The target was a glutaredoxin domain-containing protein from Bacteria candidate phyla.

Target sequence: MPKVKRYLIYSTPACVYCRLLKQWLGKSGIAFEEVNVAADPIRGQEMIQRTGQMGVPVSIITFADGREEIVLGFNQAQLKDLLGLGT

Starting nanobody, numbered sequentially along its chain: EVQLVESGGGVVQPGRSLRLSCAASGFTISDYAMHWVRQAPGKGLEWIGNIDSFGTTAYNPSLKSLVTISRDDSTNTLYLQMNSLRAEDTAIYYCAKVEITPGTFATETIYFYWGKGTLVTVSS

A model of the two together, with the target as the first chain:
Amino acid sequence: MPKVKRYLIYSTPACVYCRLLKQWLGKSGIAFEEVNVAADPIRGQEMIQRTGQMGVPVSIITFADGREEIVLGFNQAQLKDLLGLGT
Amino acid sequence: EVQLVESGGGVVQPGRSLRLSCAASGFTISDYAMHWVRQAPGKGLEWIGNIDSFGTTAYNPSLKSLVTISRDDSTNTLYLQMNSLRAEDTAIYYCAKVEITPGTFATETIYFYWGKGTLVTVSS
């Protein structure tokens, strides 16, 4: 599995699934950057333009080989598969 | 229908002050975080600041000394006061509403509503 170069989360403070995702990444030892789209409508429009998604959380995962993967919501099964966790 | 209409733009001389308005309809302005954003010619969007439902404001640190955001709940209107205007403050000024609703499976949906903007030109 290619190494994760960057993990970006678009989130809001009140979002339950955003908090659960951040807790899960922390427990998994995965560093991430966060953008609070409720406080930043510019970055919120960026999220929509980059991903086509209006739902948060949105994860953009950049791997060392330059590949990007976009994950909508807190999808543990998809994230485990992409990050090579639990295999 | 959510609508946001900015007004109060125009040509002003450097060093002067100007107050912009954003008239809101279709929702109660004090129930949401409301933002001001601007776009100078040939530049990207720049966040100016916001006011939340409790009346608490936050500002772009580079603009904090020059701007004040307020609202009038009785007229459902958001305001941007700008002081000591400079040529680099020439821009289209937009107000924006951010709304968060329950989303589909494992998400929360966020909506952004933007006005059409009002042009401010700072010129001698």

All structures and binding outcomes were predicted from modeled complexes, not measured.

## Step 1: p.Ile110Thr

The binder was changed by p.Ile110Thr, in its CDR3 loop, and predicted binding was impaired. The swap made a hydrophobic side chain smaller and more polar, but neither version could be placed reliably on the target, so no contact explained the loss. The starting design remained the parent sequence, the best so far and the basis for the next swap.

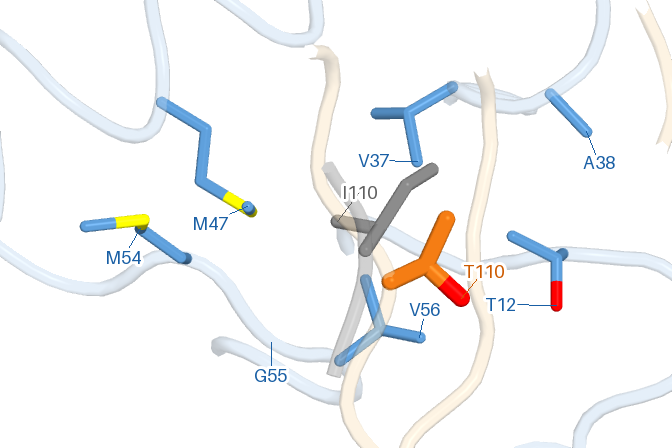
The p.Ile110Thr swap near target Thr12, Val37 and Met54, with the old side chain gray, the new one orange and target residues blue. Dashes in these pictures mark polar contacts in a single prediction; the description keeps to bonds found in a majority of the models.

## Step 2: p.Thr107Val

The CDR3 swap p.Thr107Val brought essentially no predicted change from the parent sequence. Valine preserved threonine's branched shape while replacing its hydroxyl with a methyl group. The binder's placement stayed uncertain, and Thr107 was retained.

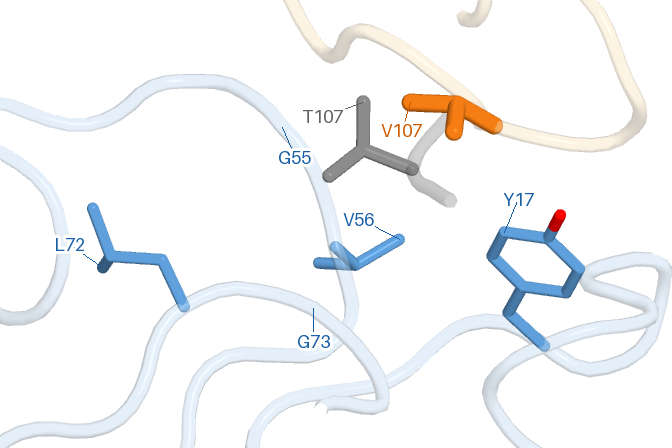
The p.Thr107Val swap with target Tyr17, Gly55 and Val56.

## Step 3: p.Glu108Met

With p.Glu108Met, predicted binding held. Exchanging a negative charge in CDR3 for a flexible, nonpolar side chain left the complex too poorly defined to interpret, and the swap was set aside.

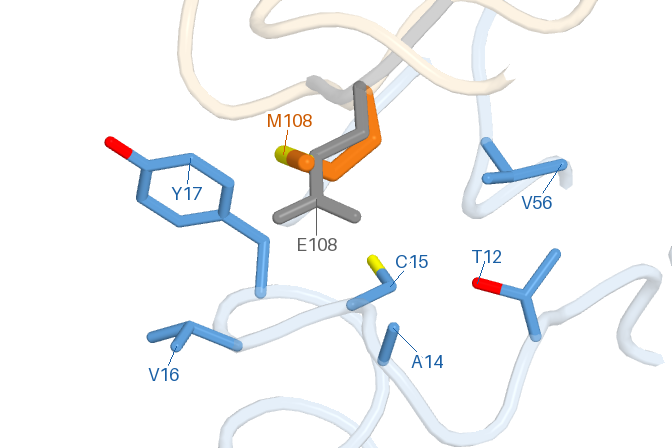
The p.Glu108Met swap with target Thr12, Ala14, Cys15 and Val56.

## Step 4: p.Thr107Tyr

The binder next received p.Thr107Tyr, and a decline in predicted binding followed. Since valine had been tolerated here, the ring's bulk may have been responsible, although there was no dependable structure to confirm it. The parent sequence stood.

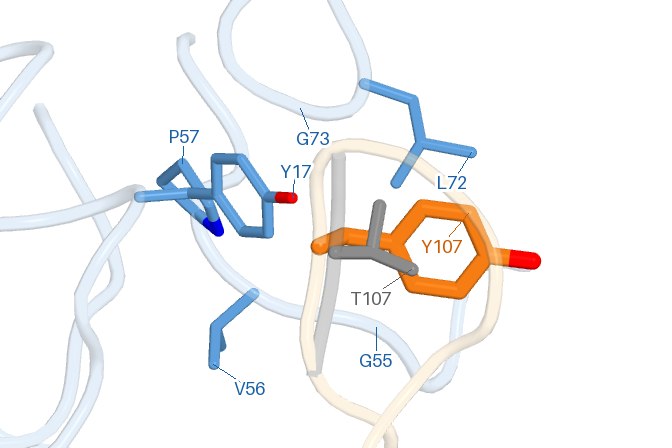
The p.Thr107Tyr swap with target Tyr17, Val56 and Pro57.

## Step 5: p.Ile110Phe

The swap p.Ile110Phe was a predicted regression from the parent sequence and was dropped. Again, no contacts could be assigned. The setbacks with both polar threonine and aromatic phenylalanine suggested that binder position 110 preferred an aliphatic side chain.

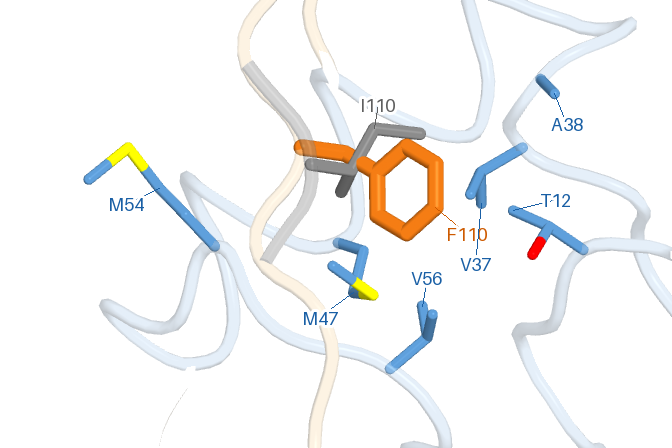
The p.Ile110Phe swap with target Thr12, Val37 and Met54.

## Step 6: p.Phe112Tyr

With p.Phe112Tyr in CDR3, predicted binding improved greatly, and the binder took up a well-defined position for the first time. Its Tyr112 formed a hydrogen bond to the backbone of target Val37 and lay against Pro41, Gly44 and Ile48 on a target helix.

Tyrosine differs from phenylalanine by a single hydroxyl. That group probably anchored the ring to the target backbone, while the absence of a side chain at target Gly44 let the ring sit close to the helix. This variant became the parent sequence.

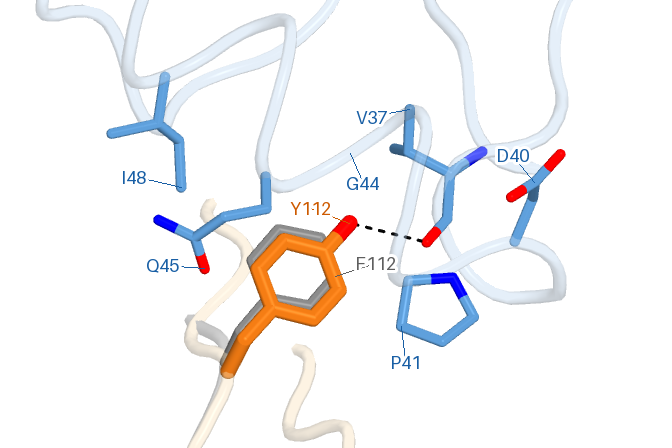
The p.Phe112Tyr swap with target Val37, Pro41, Gly44 and Ile48.

## Step 7: p.Thr109Ile + p.Ile110Val

The binder's CDR3 was changed by p.Thr109Ile + p.Ile110Val, and predicted binding was enhanced. Binder Ile109 rested against target Met54, as threonine had. Binder Val110 kept the contact with target Val37 and the backbone hydrogen bond to Met54, but no longer reached target Thr12. Elsewhere, binder Val98 gained a contact with target Pro41.

Isoleucine may have offered the methionine a more hydrophobic partner, or valine may have fitted more easily. Neither swap was tested alone, so the credit belonged to the pair, and both entered the parent sequence.

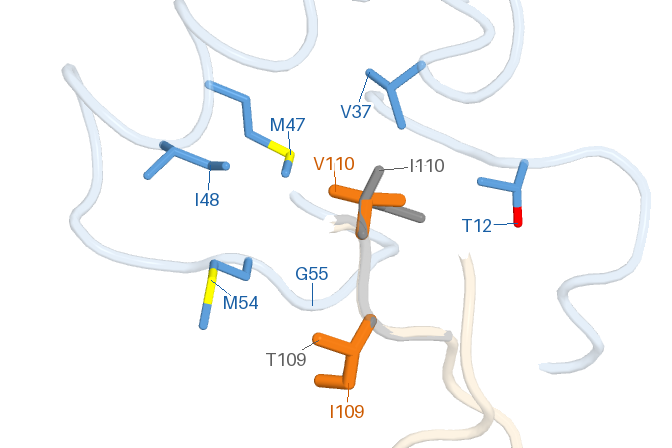
The p.Thr109Ile + p.Ile110Val swaps with target Thr12, Val37 and Met54.

## Step 8: p.His35Ile

The CDR1 swap p.His35Ile fell far below the parent sequence in predicted binding. Binder His35 had pressed against target Ala39 and Pro41, whereas the variant had no reliable placement. A branched aliphatic chain apparently could not stand in for the flat, polar ring, and histidine was kept.

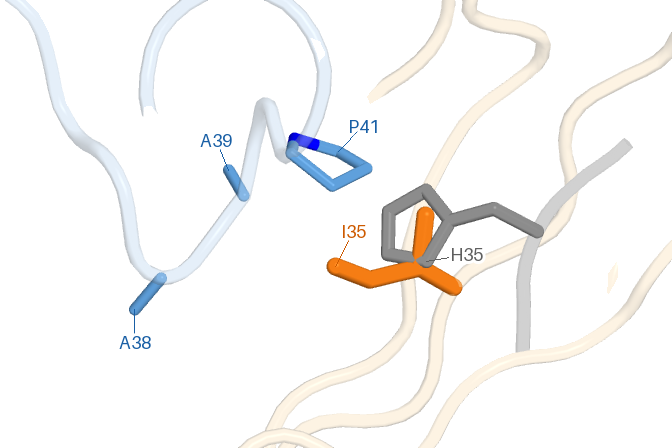
The p.His35Ile swap with target Ala38, Ala39 and Pro41.

## Step 9: p.Tyr112Ser

With p.Tyr112Ser, predicted binding worsened sharply, and the complex became uncertain. Serine retained a hydroxyl but was presumably too short to reach the backbone of target Val37 or to cover target Pro41, Gly44, Gln45 and Ile48, as tyrosine had. The swap was discarded.

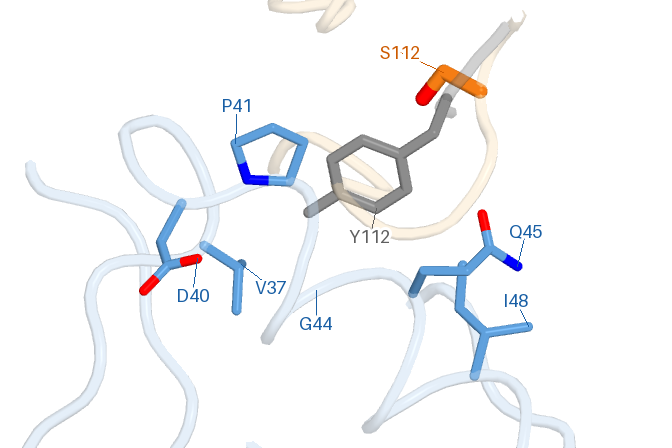
The p.Tyr112Ser variant laid onto the parent sequence's pose, with target Val37, Pro41, Gly44 and Ile48.

## Step 10: p.Ile109Leu

The binder was altered by p.Ile109Leu, with no net effect on predicted binding. Isoleucine had leaned on target Met54, while leucine only grazed Met54 and Gly55. Close packing at this position therefore seemed dispensable. Ile109 stayed in the parent sequence.

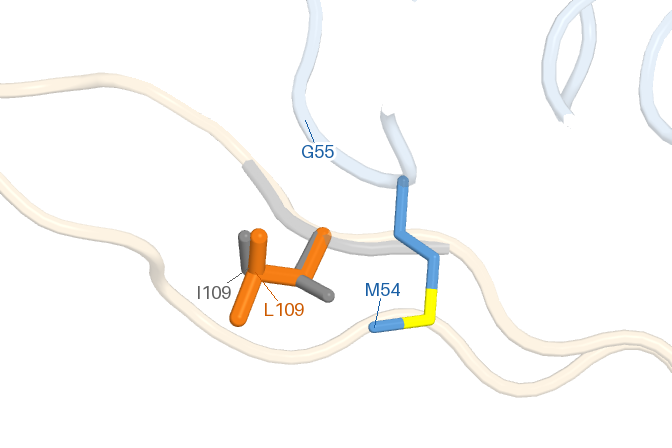
The p.Ile109Leu swap with target Met54 and Gly55.

## Step 11: p.Ala106Val + p.Glu108Leu

The CDR3 pair p.Ala106Val + p.Glu108Leu was a large predicted regression from the parent sequence. Binder Val106 still touched target Tyr17 but lost alanine's backbone hydrogen bond to it, along with the contact to target Val16. Binder Leu108 kept the contacts with target Ala14 and Cys15 and the backbone bond to Val56, but lacked glutamate's hydrogen bond to target Thr12.

The disturbance spread: binder Phe105 and Thr107 lost their packing against target Tyr17, and binder Val98 left target Ala38, although binder Trp47 gained a contact with target Pro41. Crowding at position 106, the missing polar bond at 108, or both could have caused the decline. Neither swap was kept.

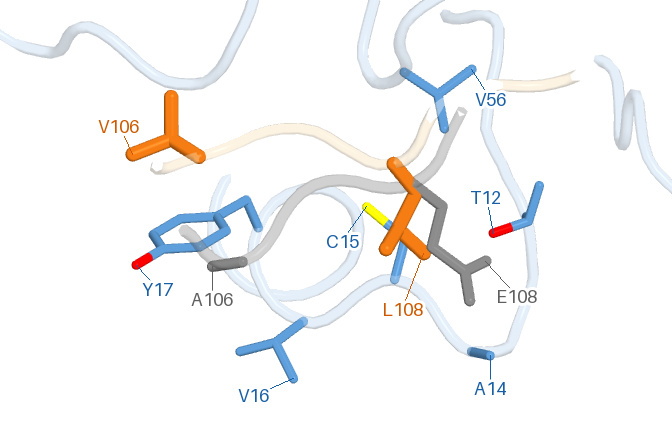
The p.Ala106Val + p.Glu108Leu swaps with target Thr12, Ala14, Cys15, Val16 and Tyr17.

## Step 12: p.Tyr112Glu

With p.Tyr112Glu, predicted binding worsened greatly, and no trustworthy arrangement remained. Glutamate probably suited the site poorly because it brought charge to a largely nonpolar patch and could not donate a hydrogen bond to the backbone of target Val37. Tyrosine was retained.

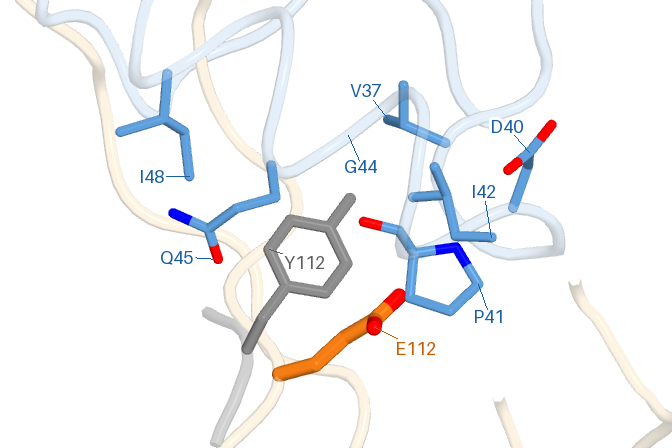
The p.Tyr112Glu variant laid onto the parent sequence's pose, with target Val37, Asp40, Pro41 and Ile48.

## Step 13: p.Val98Ile + p.Tyr112Arg

The binder's CDR3 received p.Val98Ile + p.Tyr112Arg. Predicted binding was severely impaired, and the variant could not be positioned reliably. In the parent sequence, Val98 had touched target Ala38 and Pro41, while Tyr112 bridged target Val37 and the helix. The other swaps at 112 made the loss of tyrosine a likely cause, but the extra bulk at 98 could not be judged separately. Both swaps were dropped.

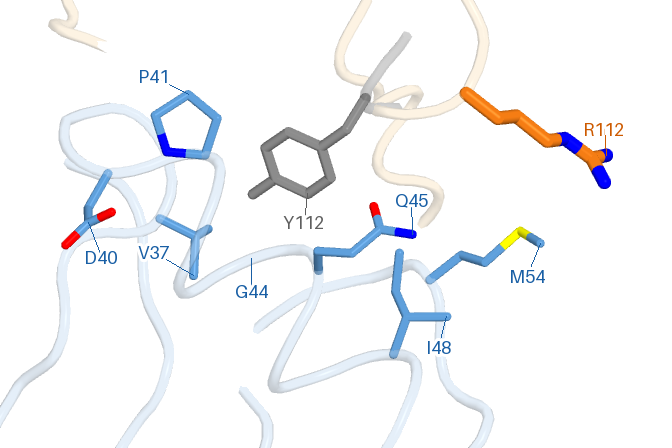
The p.Tyr112Arg swap with target Val37, Asp40, Pro41 and Ile48.

## Step 14: p.Ala106Gly

The swap p.Ala106Gly was a predicted improvement on the parent sequence. Alanine had packed against target Val16 and Tyr17, with a backbone hydrogen bond to Tyr17 alone. Glycine gave up that packing but formed backbone hydrogen bonds with both residues. Binder Thr107 also lost its contact with target Tyr17.

Removing the methyl group probably let the loop approach or turn in a way that paired the two backbones better, outweighing the lost packing. Gly106 joined the parent sequence.

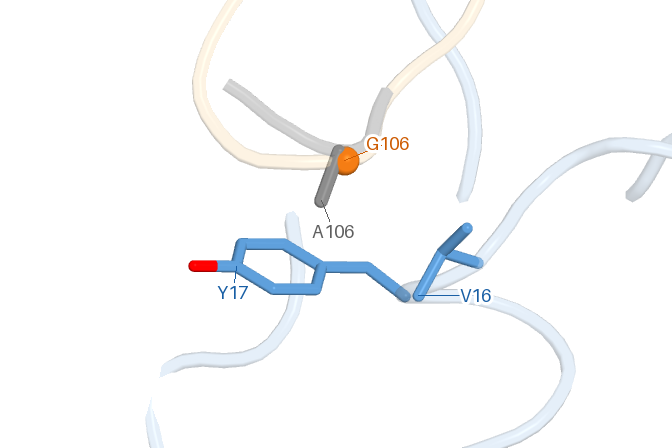
The p.Ala106Gly swap with target Val16 and Tyr17.

## Step 15: p.Ile109Met

With p.Ile109Met, predicted binding held. Methionine maintained the contact with target Met54 and extended to Gly55. As with leucine, the exact shape of this hydrophobic side chain seemed to matter little, and the parent sequence was unchanged.

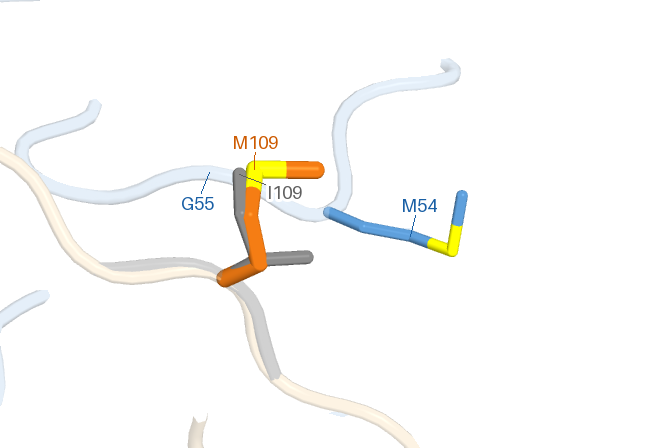
The p.Ile109Met swap with target Met54 and Gly55.

## Step 16: p.Phe105Glu

The binder was changed by p.Phe105Glu in CDR3, with no net effect on predicted binding. Phenylalanine had lain against target Tyr17 and hydrogen-bonded to it through the binder backbone, whereas glutamate only brushed it. The contacts did not explain why this loss was tolerated. Phe105 was retained.

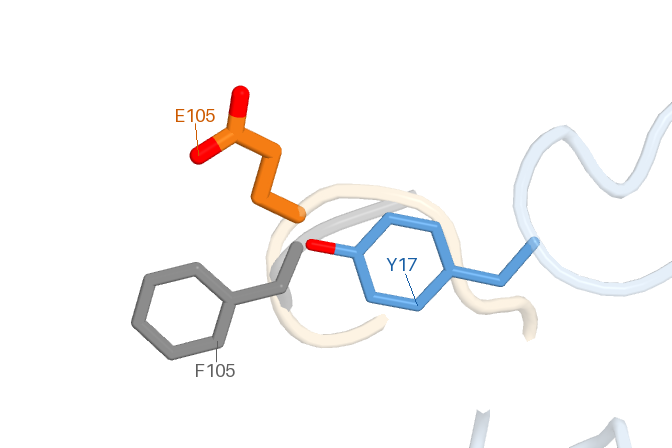
The p.Phe105Glu swap with target Tyr17.

## Step 17: p.Tyr112Ala

The swap p.Tyr112Ala fell far short of the parent sequence in predicted binding and left the complex unresolved. A methyl group presumably could replace neither tyrosine's bond to target Val37 nor its cover of target Pro41, Gly44 and Ile48. The swap was discarded.

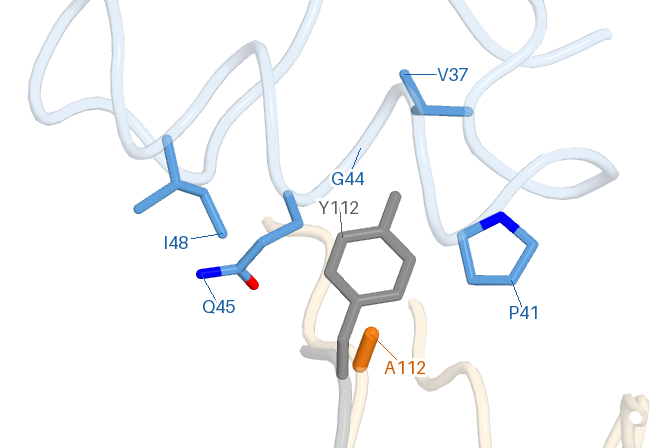
The p.Tyr112Ala swap with target Val37, Pro41, Gly44 and Ile48.

## What the predictions favored

The best design carried p.Ala106Gly + p.Thr109Ile + p.Ile110Val + p.Phe112Tyr. It had a confidently modeled interface and was predicted to bind far better than the starting nanobody.

Final sequence: EVQLVESGGGVVQPGRSLRLSCAASGFTISDYAMHWVRQAPGKGLEWIGNIDSFGTTAYNPSLKSLVTISRDDSTNTLYLQMNSLRAEDTAIYYCAKVEITPGTFGTEIVYYYWGKGTLVTVSS

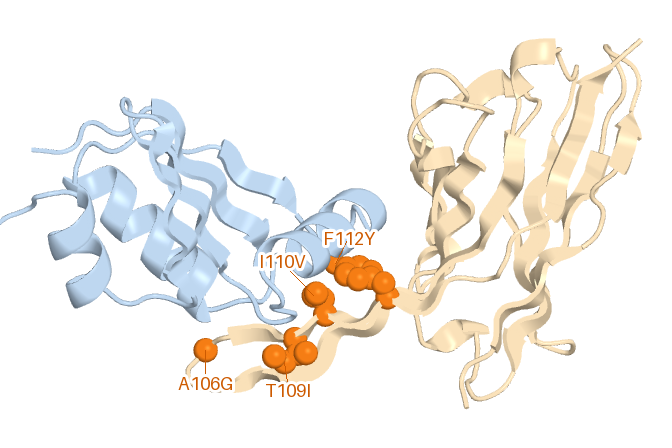
The final complex, with the target pale blue, the binder pale orange and the side chains that differ from the start as orange spheres.

Above all, the predictions favored tyrosine at binder position 112, which combined a ring against the target helix with a hydrogen bond to target Val37. They also strongly favored binder His35 over isoleucine beside target Ala39 and Pro41. Around these, binder Val98 and Ile100 met target Ala38. The binder's framework, which was never varied, placed its own Val37 and Leu45 against target Ile42, and Trp114 against target Pro41 and Gln45.

Along CDR3, the favored design paired backbone with backbone: binder Gly106 with target Val16 and Tyr17, binder Glu108 with target Val56, and binder Val110 with target Met54. Glycine did best at 106, and a compact aliphatic residue suited 110. Glutamate at 108 added a bond to target Thr12, though its value was not established. Position 109 accepted isoleucine, leucine or methionine, and 105 accepted phenylalanine or glutamate.

The predictions argued against tyrosine at 107, threonine or phenylalanine at 110, valine at 106 combined with leucine at 108, isoleucine at 35, and every tested alternative to Tyr112.